The target is an acyl carrier protein, with the sequence: MDELKQIFSSVTGMKVEDINDNISRDNNDDVWDSFAHLMLISEIEDKLKIKFTMEEVEGIRNFKQLNDIAAKKRG

The starting binder is a nanobody (VHH) of 117 residues: QVQLQESGGGLVQAGGSLRLSCAASGSISSILRIGWYRQAPGKQRELVAVILLGVPGDADSVKGRFTISRDNAKNTVYLQMDSLRPEDTAVYYCNARLPGGGRDQYWGQGTQVTVSS

In silico complex, binder last:
């Protein structure tokens, strides 16, 4: 939870307090573009020791989805 | 504060090469993201290449033709542009973002690249 927000903040530059379930790649395309998205996935995989499928990487469009999928994979 | 100064633009024939430089001053060691954007007449500014958390990447429109690199000793980021095409004609801008500032970013003044056919 807090760990995921910290990773998200470190990649996008957004303040942790501004990160919520409504943050999306559509309404934050300046900081959550395709390059940031791939780096974010890589950082999450490395730090949380999980793996996303290509379908998940392509399908994650907002923080809620990112958080829900990551939580499911951590157990 | 970070100040950015581009150089290396100019006129070049199609198929040629140019290397753009972006010299940075100030607190460059903490830069989250630094890269190059371009804006052609009548078009929106688009990302060309970036180094994010030390990892380089390029946009699909320039895939494999442009290489971004960084010289830490000179606090300078380069854009090596090869196999240039007339559609690469644009003003090229250097851009930097620092961690923790949300959307705070710094821009250079831009350098014109003109590719003749």
């Amino acid at each position: 939870m807090d760990e995921l927000k910290q990773i998200f903040s470190s990649v996008t530059g957004m303040k942790v307090e501004d990160i919520n379930d409504n943050i999306s790649r559509d309404n934050n395309d300046d900081v959550w573009d395709s390059f940031a998205h791939l780096m974010l996935i890589s950082e999450i995989e490395d730090k949380l020791k999980i793996k996303f499928t290509m379908e998940e990487v392509e399908g994650i469009r907002n923080f809620k989805q990112l958080n829900d999928i990551a939580a499911k994979k951590r157990g | 504060q970070v100040q950015l100064q581009e150089s290396g633009g100019g006129l070049v024939q199609a198929g040629g090469s140019l290397r753009l430089s972006c010299a940075a001053s100030g607190s460059i060691s903490s830069i989250l993201r630094i890269g190059w954007y371009r804006q052609a007449p009548g078009k929106q500014r688009e990302l060309v290449a970036v180094i994010l958390l030390g990892v380089p990447g390029d946009a699909d429109s320039v895939k494999g033709r442009f290489t971004i690199s960084r010289d830490n000793a000179k606090n300078t980021v380069y854009l090596q542009m090869d196999s240039l095409r007339p559609e690469d004609t644009a003003v090229y801008y250097c851009n930097a973002r620092l961690p923790g500032g949300g959307r705070d970013q710094y821009w250079g003044q831009g350098t014109q690249v003109t590719v003749s056919s």

Residues are numbered sequentially along each chain, not by an antibody scheme. All structures and outcomes described here are computed, and may not reflect real binding.

The site combines a helical surface of the target, including V11, F35, A36 and M39, with loops carrying G13, N28, D30 and D33. At the start, the binder's framework L47, its CDR1 residue L32 and its CDR2 residues V50, L52, L53 and V55 lie against the helices. Its R33 (CDR1) forms a salt bridge with target D33, while CDR3 meets the loops through R97, G102 and R103. Each trial introduces mutations into the template, the best binder so far, and is compared with it.

## Trial 1: CDR2 and CDR3

L53K, D58P, G100N and Q105R, set against the template, give roughly a tie in predicted binding. K53 keeps the leucine's contacts with target V11 and M39 and adds a hydrogen bond to S10 and a salt bridge to E43, although it nears the like-charged K47. In CDR3, R105 pairs with target D30, N100 brushes the stretch around G13, and the backbone of G101 now bonds to that glycine. P58, like the aspartate before it, only grazes target F35. Gains and costs may cancel, and the template stands.

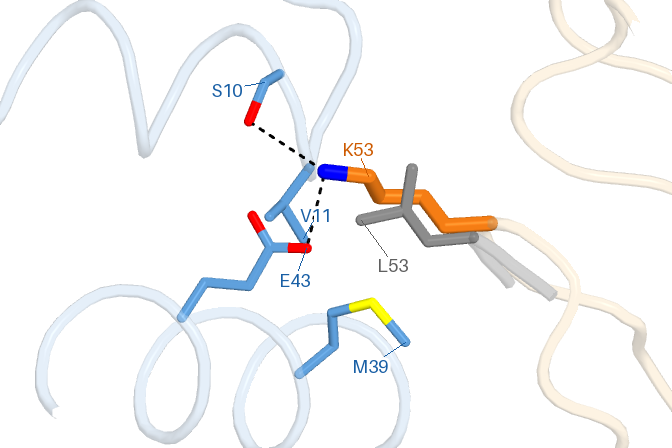
Binder mutation L53K with target S10, V11, M39 and E43, showing the old side chain in gray, the new one in orange and target residues in blue. The close-ups each come from a single predicted structure, whose polar contacts are dashed; the discussion ignores those that don't recur across predictions.

## Trial 2: Four positions across the CDRs

The binder is modified through L32A, L53I, R97K and R103K, and its predicted affinity falls sharply. The variant cannot be placed reliably on the target. In the template, both leucines touch target V11, R97 bonds to the backbone of D30, and R103 engages N28 and D30. Lysine keeps arginine's charge but offers fewer hydrogen-bond donors, which may matter, though no single mutation can be blamed.

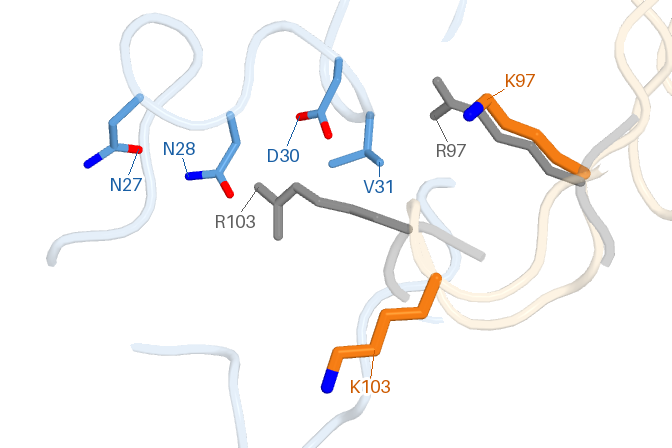
Binder mutations R103K and R97K, laid onto the template's pose, with target N27, N28, D30 and V31.

## Trial 3: Position 58

For D58S, the prediction is a gain in binding. Both the old and the new CDR2 side chain only graze target F35, so the contacts do not explain the result. Removing a negative charge may help against a largely acidic target. D58S enters the template.

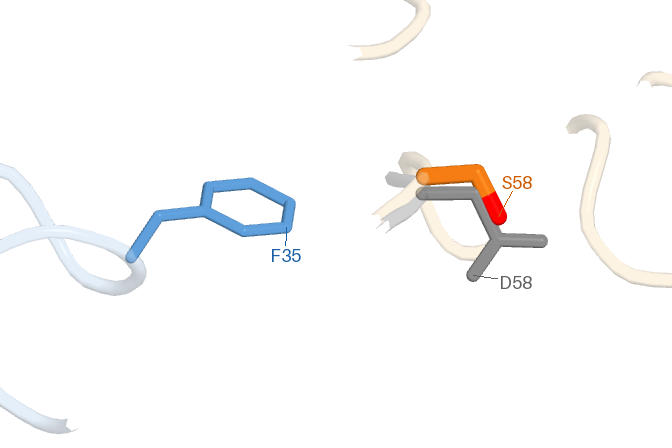
Binder mutation D58S beside target F35.

## Trial 4: Position 56

Between P56L and the template, the predicted advantage lies heavily with the template. P56 has no consistent contact with the target, yet its replacement leaves the docking uncertain. Proline restricts the backbone, and may hold CDR2 in a shape that presents the neighbouring side chains to the helices.

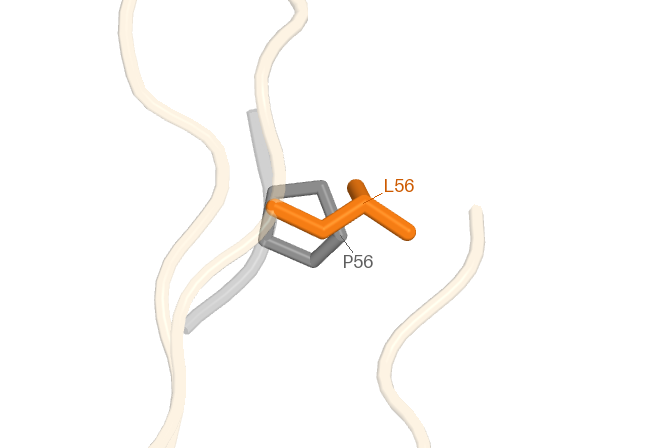
Binder mutation P56L, with no target residue close enough to be drawn.

## Trial 5: Position 102

With G102S, the expected affinity falls. The template's CDR3 glycine makes a backbone-to-backbone hydrogen bond with target G13, whereas the serine has no lasting contact. Binder R103 gains a contact with target V31, but this does not appear to compensate, and the glycine stays.

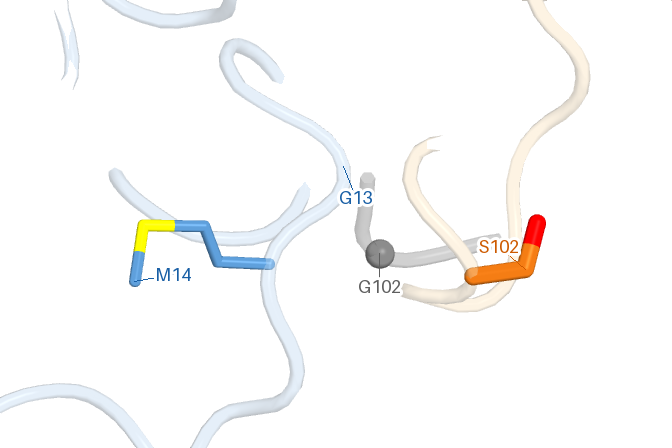
Binder mutation G102S with target G13 and M14.

## Trial 6: Position 57

The predicted result of G57F is a loss of binding. The CDR2 glycine only skims target F35, while the phenylalanine rests against F35, L38 and M39. The added hydrophobic contact would ordinarily seem helpful, so the cost may lie in the loop conformation that glycine allows. The template is retained.

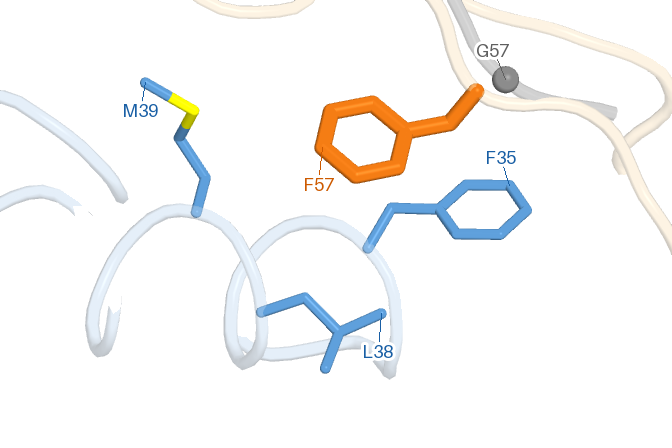
Binder mutation G57F with target F35, L38 and M39.

## Trial 7: Position 102

G102A against the template gives the template a large advantage in modelled binding. The backbone hydrogen bond to target G13 survives, so the contacts do not account for the loss. Even a methyl group may strain a turn that suits glycine.

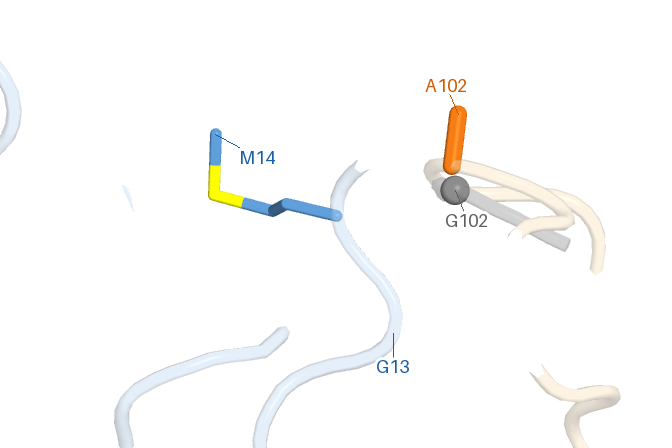
Binder mutation G102A with target G13 and M14.

## Trial 8: Four positions across the CDRs

When L32N, L52I, G102N and R103V are introduced, predicted affinity drops steeply, and no dependable binding geometry emerges. Asparagine puts a polar group where L32 met target V11, and isoleucine reshapes the side chain that met A36 and M39. Valine cannot reproduce the bonds from R103 to target N28 and D30, and the glycine facing G13 is also replaced. Any of these could contribute, and none is kept.

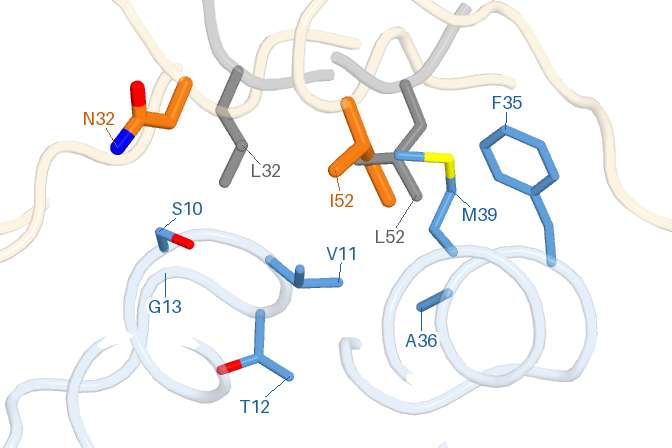
Binder mutations L52I and L32N with target S10, V11, T12, G13, F35, A36 and M39.

## Trial 9: CDR2 and position 105

The computed verdict on L53G, P56I, S58P and Q105S is a large loss. The variant has no trustworthy placement. L53G removes the side chain covering target V11 and M39, while the other positions had little or no contact. Losing P56 was damaging alone in trial 4 and may be so here, but the effects cannot be separated.

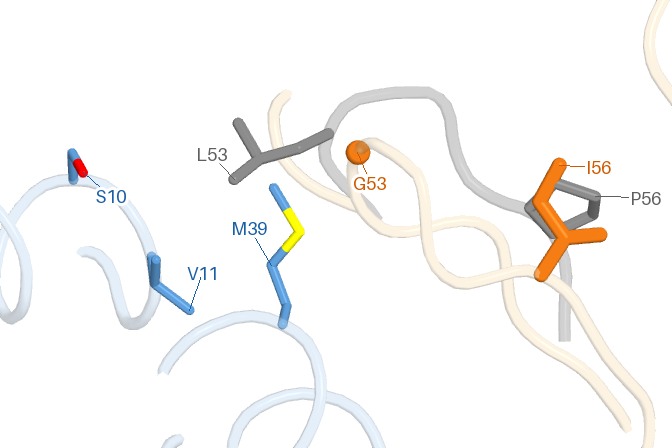
Binder mutations L53G and P56I with target S10, V11 and M39.

## Trial 10: Position 33

Compared with R33S, the template is predicted to bind far better. The binder's CDR1 arginine forms a salt bridge with target D33, which a short, neutral serine cannot supply. That this one mutation leaves the complex without a reliable arrangement suggests that the charge pair helps anchor it.

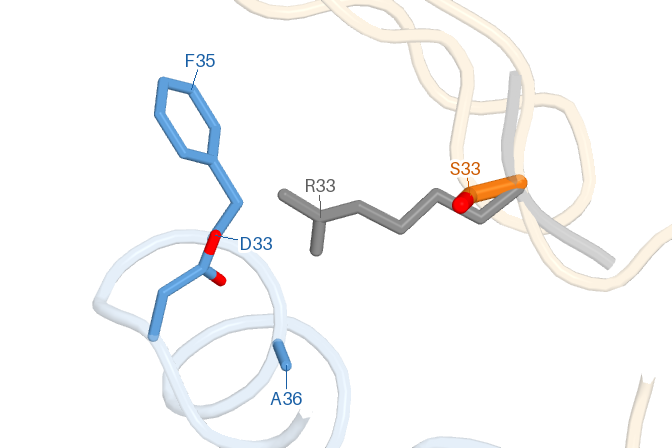
Binder mutation R33S, laid onto the template's pose, with target D33, F35 and A36.

## Trial 11: Position 53

The binder is modified through L53K alone, and its predicted affinity rises. The lysine's hydrocarbon stem preserves the leucine's contacts with target V11 and M39, while the residue adds a hydrogen bond to S10 and a salt bridge to E43. This dual character suits the polar rim of a hydrophobic patch. Elsewhere, binder R97 trades its backbone bond with target D30 for a salt bridge, and R103 settles against N28.

L53K joins the template. The tie in trial 1 suggests that the accompanying mutations offset its benefit there, although that trial began from a different template.

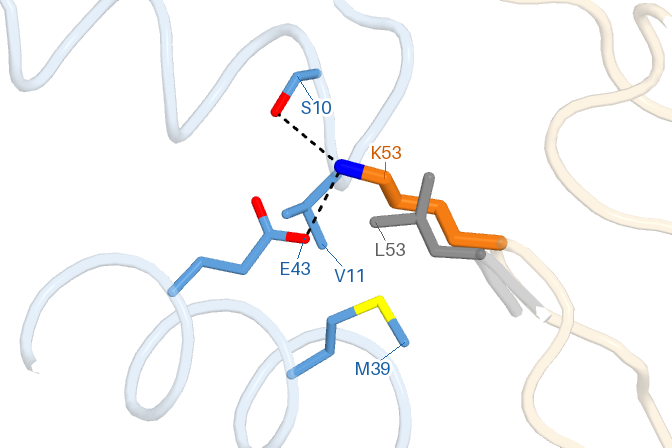
Binder mutation L53K with target S10, V11, M39 and E43.

## Trial 12: CDR2 and CDR3

For L52P, G57D, G100E and G102D, the prediction is a severe loss of binding. No credible docking is found. Proline replaces the leucine that met target A36 and M39, and acidic residues replace glycines near F35, K15 and G13. Distorted loops and repulsion from the acidic target are both plausible causes, and the template is unchanged.

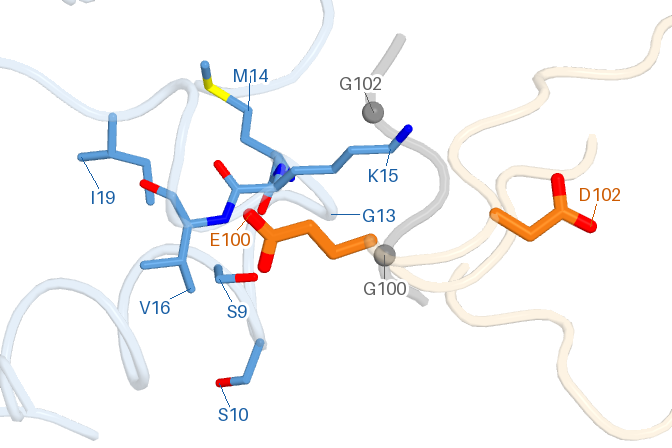
Binder mutations G100E and G102D, laid onto the template's pose, with target S9, S10, G13, M14, K15, V16 and I19.

## Trial 13: Position 55

V55P versus the template goes strongly to the template in predicted binding. V55 lies against target M39, whereas the proline variant cannot be positioned with any certainty. Proline removes a backbone hydrogen-bond donor and here directly precedes binder P56, so it may force CDR2 out of shape.

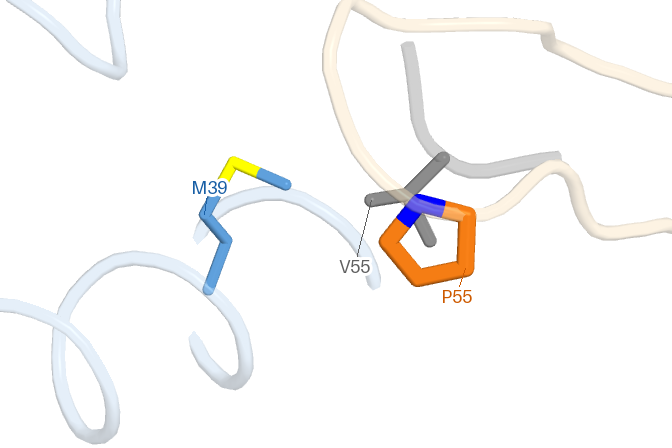
Binder mutation V55P, laid onto the template's pose, with target M39.

## Trial 14: Position 102

With G102T, the modelled affinity falls a long way. The backbone bond to target G13 gives way to a glancing contact, and binder R103 lies against target V31 and less closely against N28. As with serine and alanine, a side chain here seems to disfavour the template's CDR3 conformation.

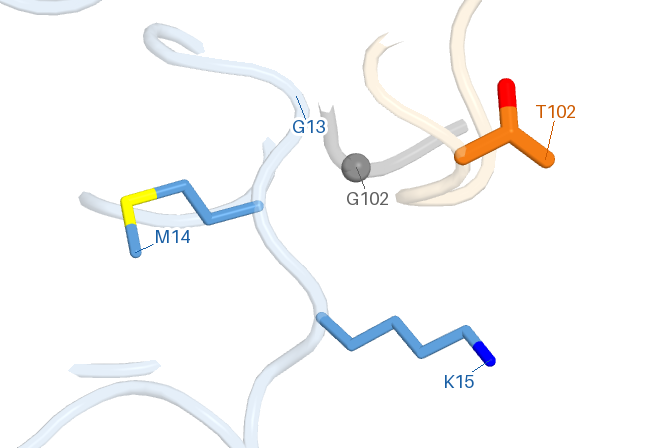
Binder mutation G102T with target G13, M14 and K15.

## Trial 15: Four positions across the CDRs

The predicted result of S29V, S58I, P99K and G100N is a gain in binding. N100 in CDR3 rests against target K15, which the glycine only brushed, and binder L32 gains a contact with target T12. I58 still only grazes target F35, and positions 29 and 99 have no consistent contact before or after. The closer fit at K15 or the added positive charge may help, but no mutation is isolated. All four pass into the template.

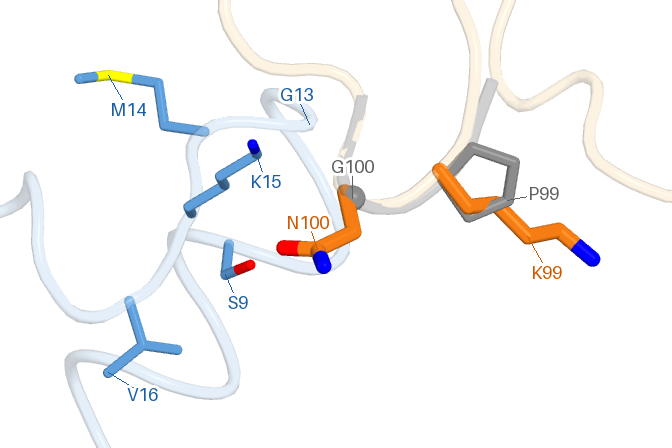
Binder mutations G100N and P99K with target S9, G13, M14, K15 and V16.

## Trial 16: Position 102

Weighed against G102N, the template holds the advantage in expected binding. The asparagine skims target G13 and K15 without the glycine's backbone bond, and binder L32 loses its contact with target T12. The penalty is smaller than for alanine, which suggests that backbone geometry matters more here than side-chain size alone.

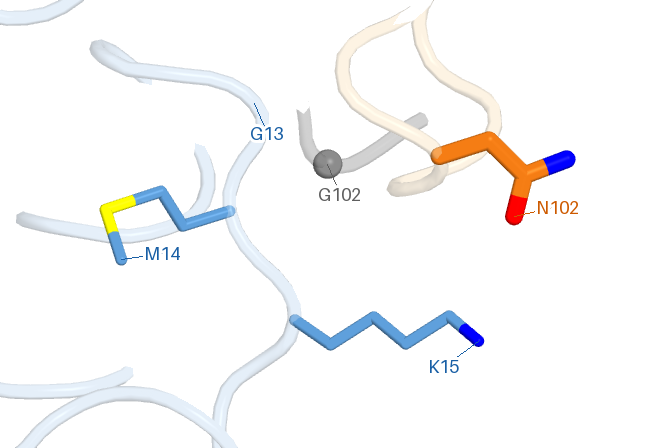
Binder mutation G102N with target G13, M14 and K15.

## Trial 17: CDR2 and CDR3

The binder is altered through V55Y, I58V, R97K and N100T, and its predicted affinity falls markedly. K97 still touches target V31 but loses the arginine's contact and salt bridge with D30. T100 no longer rests on target K15 and only brushes G13, while the template's backbone bond from G101 to G13 disappears. Y55 keeps the contact with target M39, and V58 remains marginal at F35. The lost contacts point to CDR3 without singling out a mutation, and the template stands.

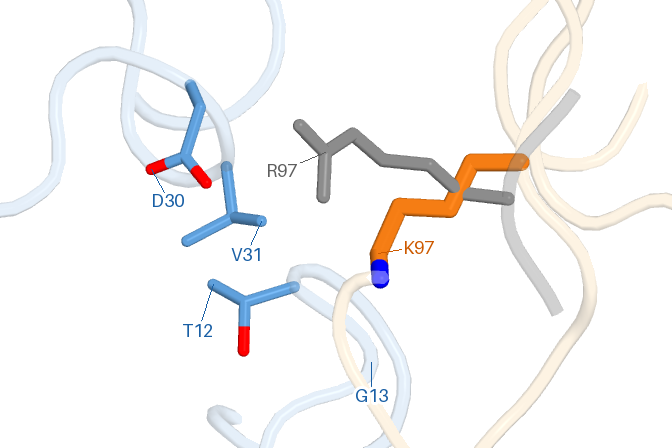
Binder mutation R97K with target T12, G13, D30 and V31.

## Trial 18: Position 52

For L52F, the computed outcome is a large loss of binding. Leucine fits against target A36 and M39, whereas phenylalanine leaves A36 and lies against V11, F35 and M39. Binder K53 loses both its contact with target V11 and its salt bridge to E43, and L32 parts from T12. The ring appears too bulky, displacing its neighbours, and the leucine stays.

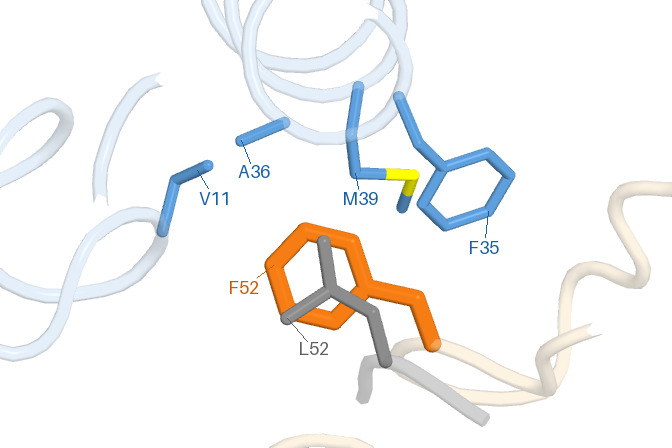
Binder mutation L52F with target V11, F35, A36 and M39.

## Trial 19: Position 57

G57L against the template leaves the predicted advantage with the template. The leucine makes fuller contact with target F35, and binder R97 gains a bond to the backbone of D30, but L52 loses target A36 and L32 loses T12. As with phenylalanine, a large side chain here may gain local contact at the expense of the loop's overall fit.

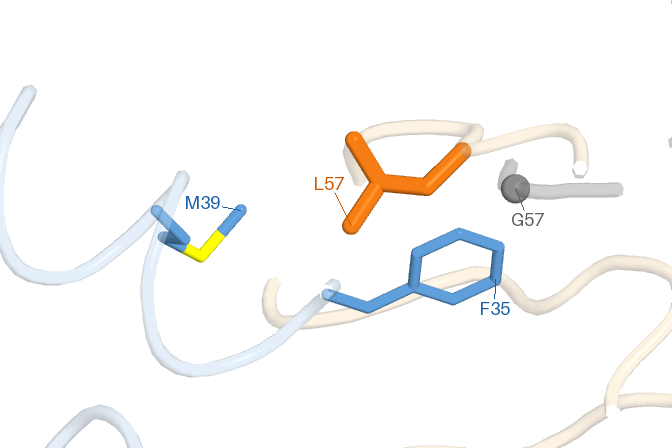
Binder mutation G57L with target F35 and M39.

## The resulting design and what the target favours

The best design is the template produced in trial 15, which differs from the start by S29V, L53K, D58I, P99K and G100N. It is predicted to bind far better than the starting nanobody, and its interface is modelled with confidence.

Its sequence is: QVQLQESGGGLVQAGGSLRLSCAASGSIVSILRIGWYRQAPGKQRELVAVILKGVPGIADSVKGRFTISRDNAKNTVYLQMDSLRPEDTAVYYCNARLKNGGRDQYWGQGTQVTVSS

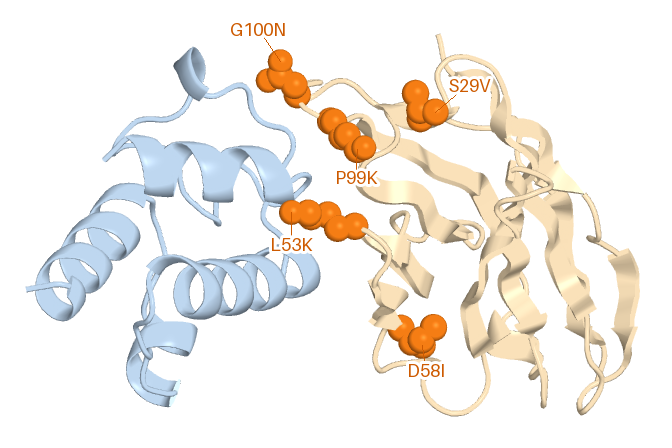
The final complex, with the target in pale blue, the binder in pale orange and side chains that differ from the start as orange spheres.

On the helical surface, the predictions favour hydrophobic side chains of moderate size. Binder L47 and V50 cover target F35, L52 fits A36 and M39, V55 adjoins M39, and L32 meets T12. At position 53 they favour lysine, which retains contact with target V11 and M39 while reaching S10 and E43, despite the nearby K47.

At the acidic loop, they favour keeping the binder's arginines: R33 for target D33, R97 for D30 and V31, and R103 for N28 and D30. Only R33 is tested alone, so the case for the other two is less certain. Target G13 is recognised through the backbones of binder G101 and G102, with N100 alongside at K15.

The predictions also favour preserving the residues that seem to shape the loops, namely binder P56, G57 and G102, and prefer serine to aspartate at 58, where isoleucine also appears acceptable. They argue against any tested side chain at 102, bulk at 57, an aromatic ring at 52 and proline at 55. On this target, extra hydrophobic contact is not by itself enough to improve predicted binding.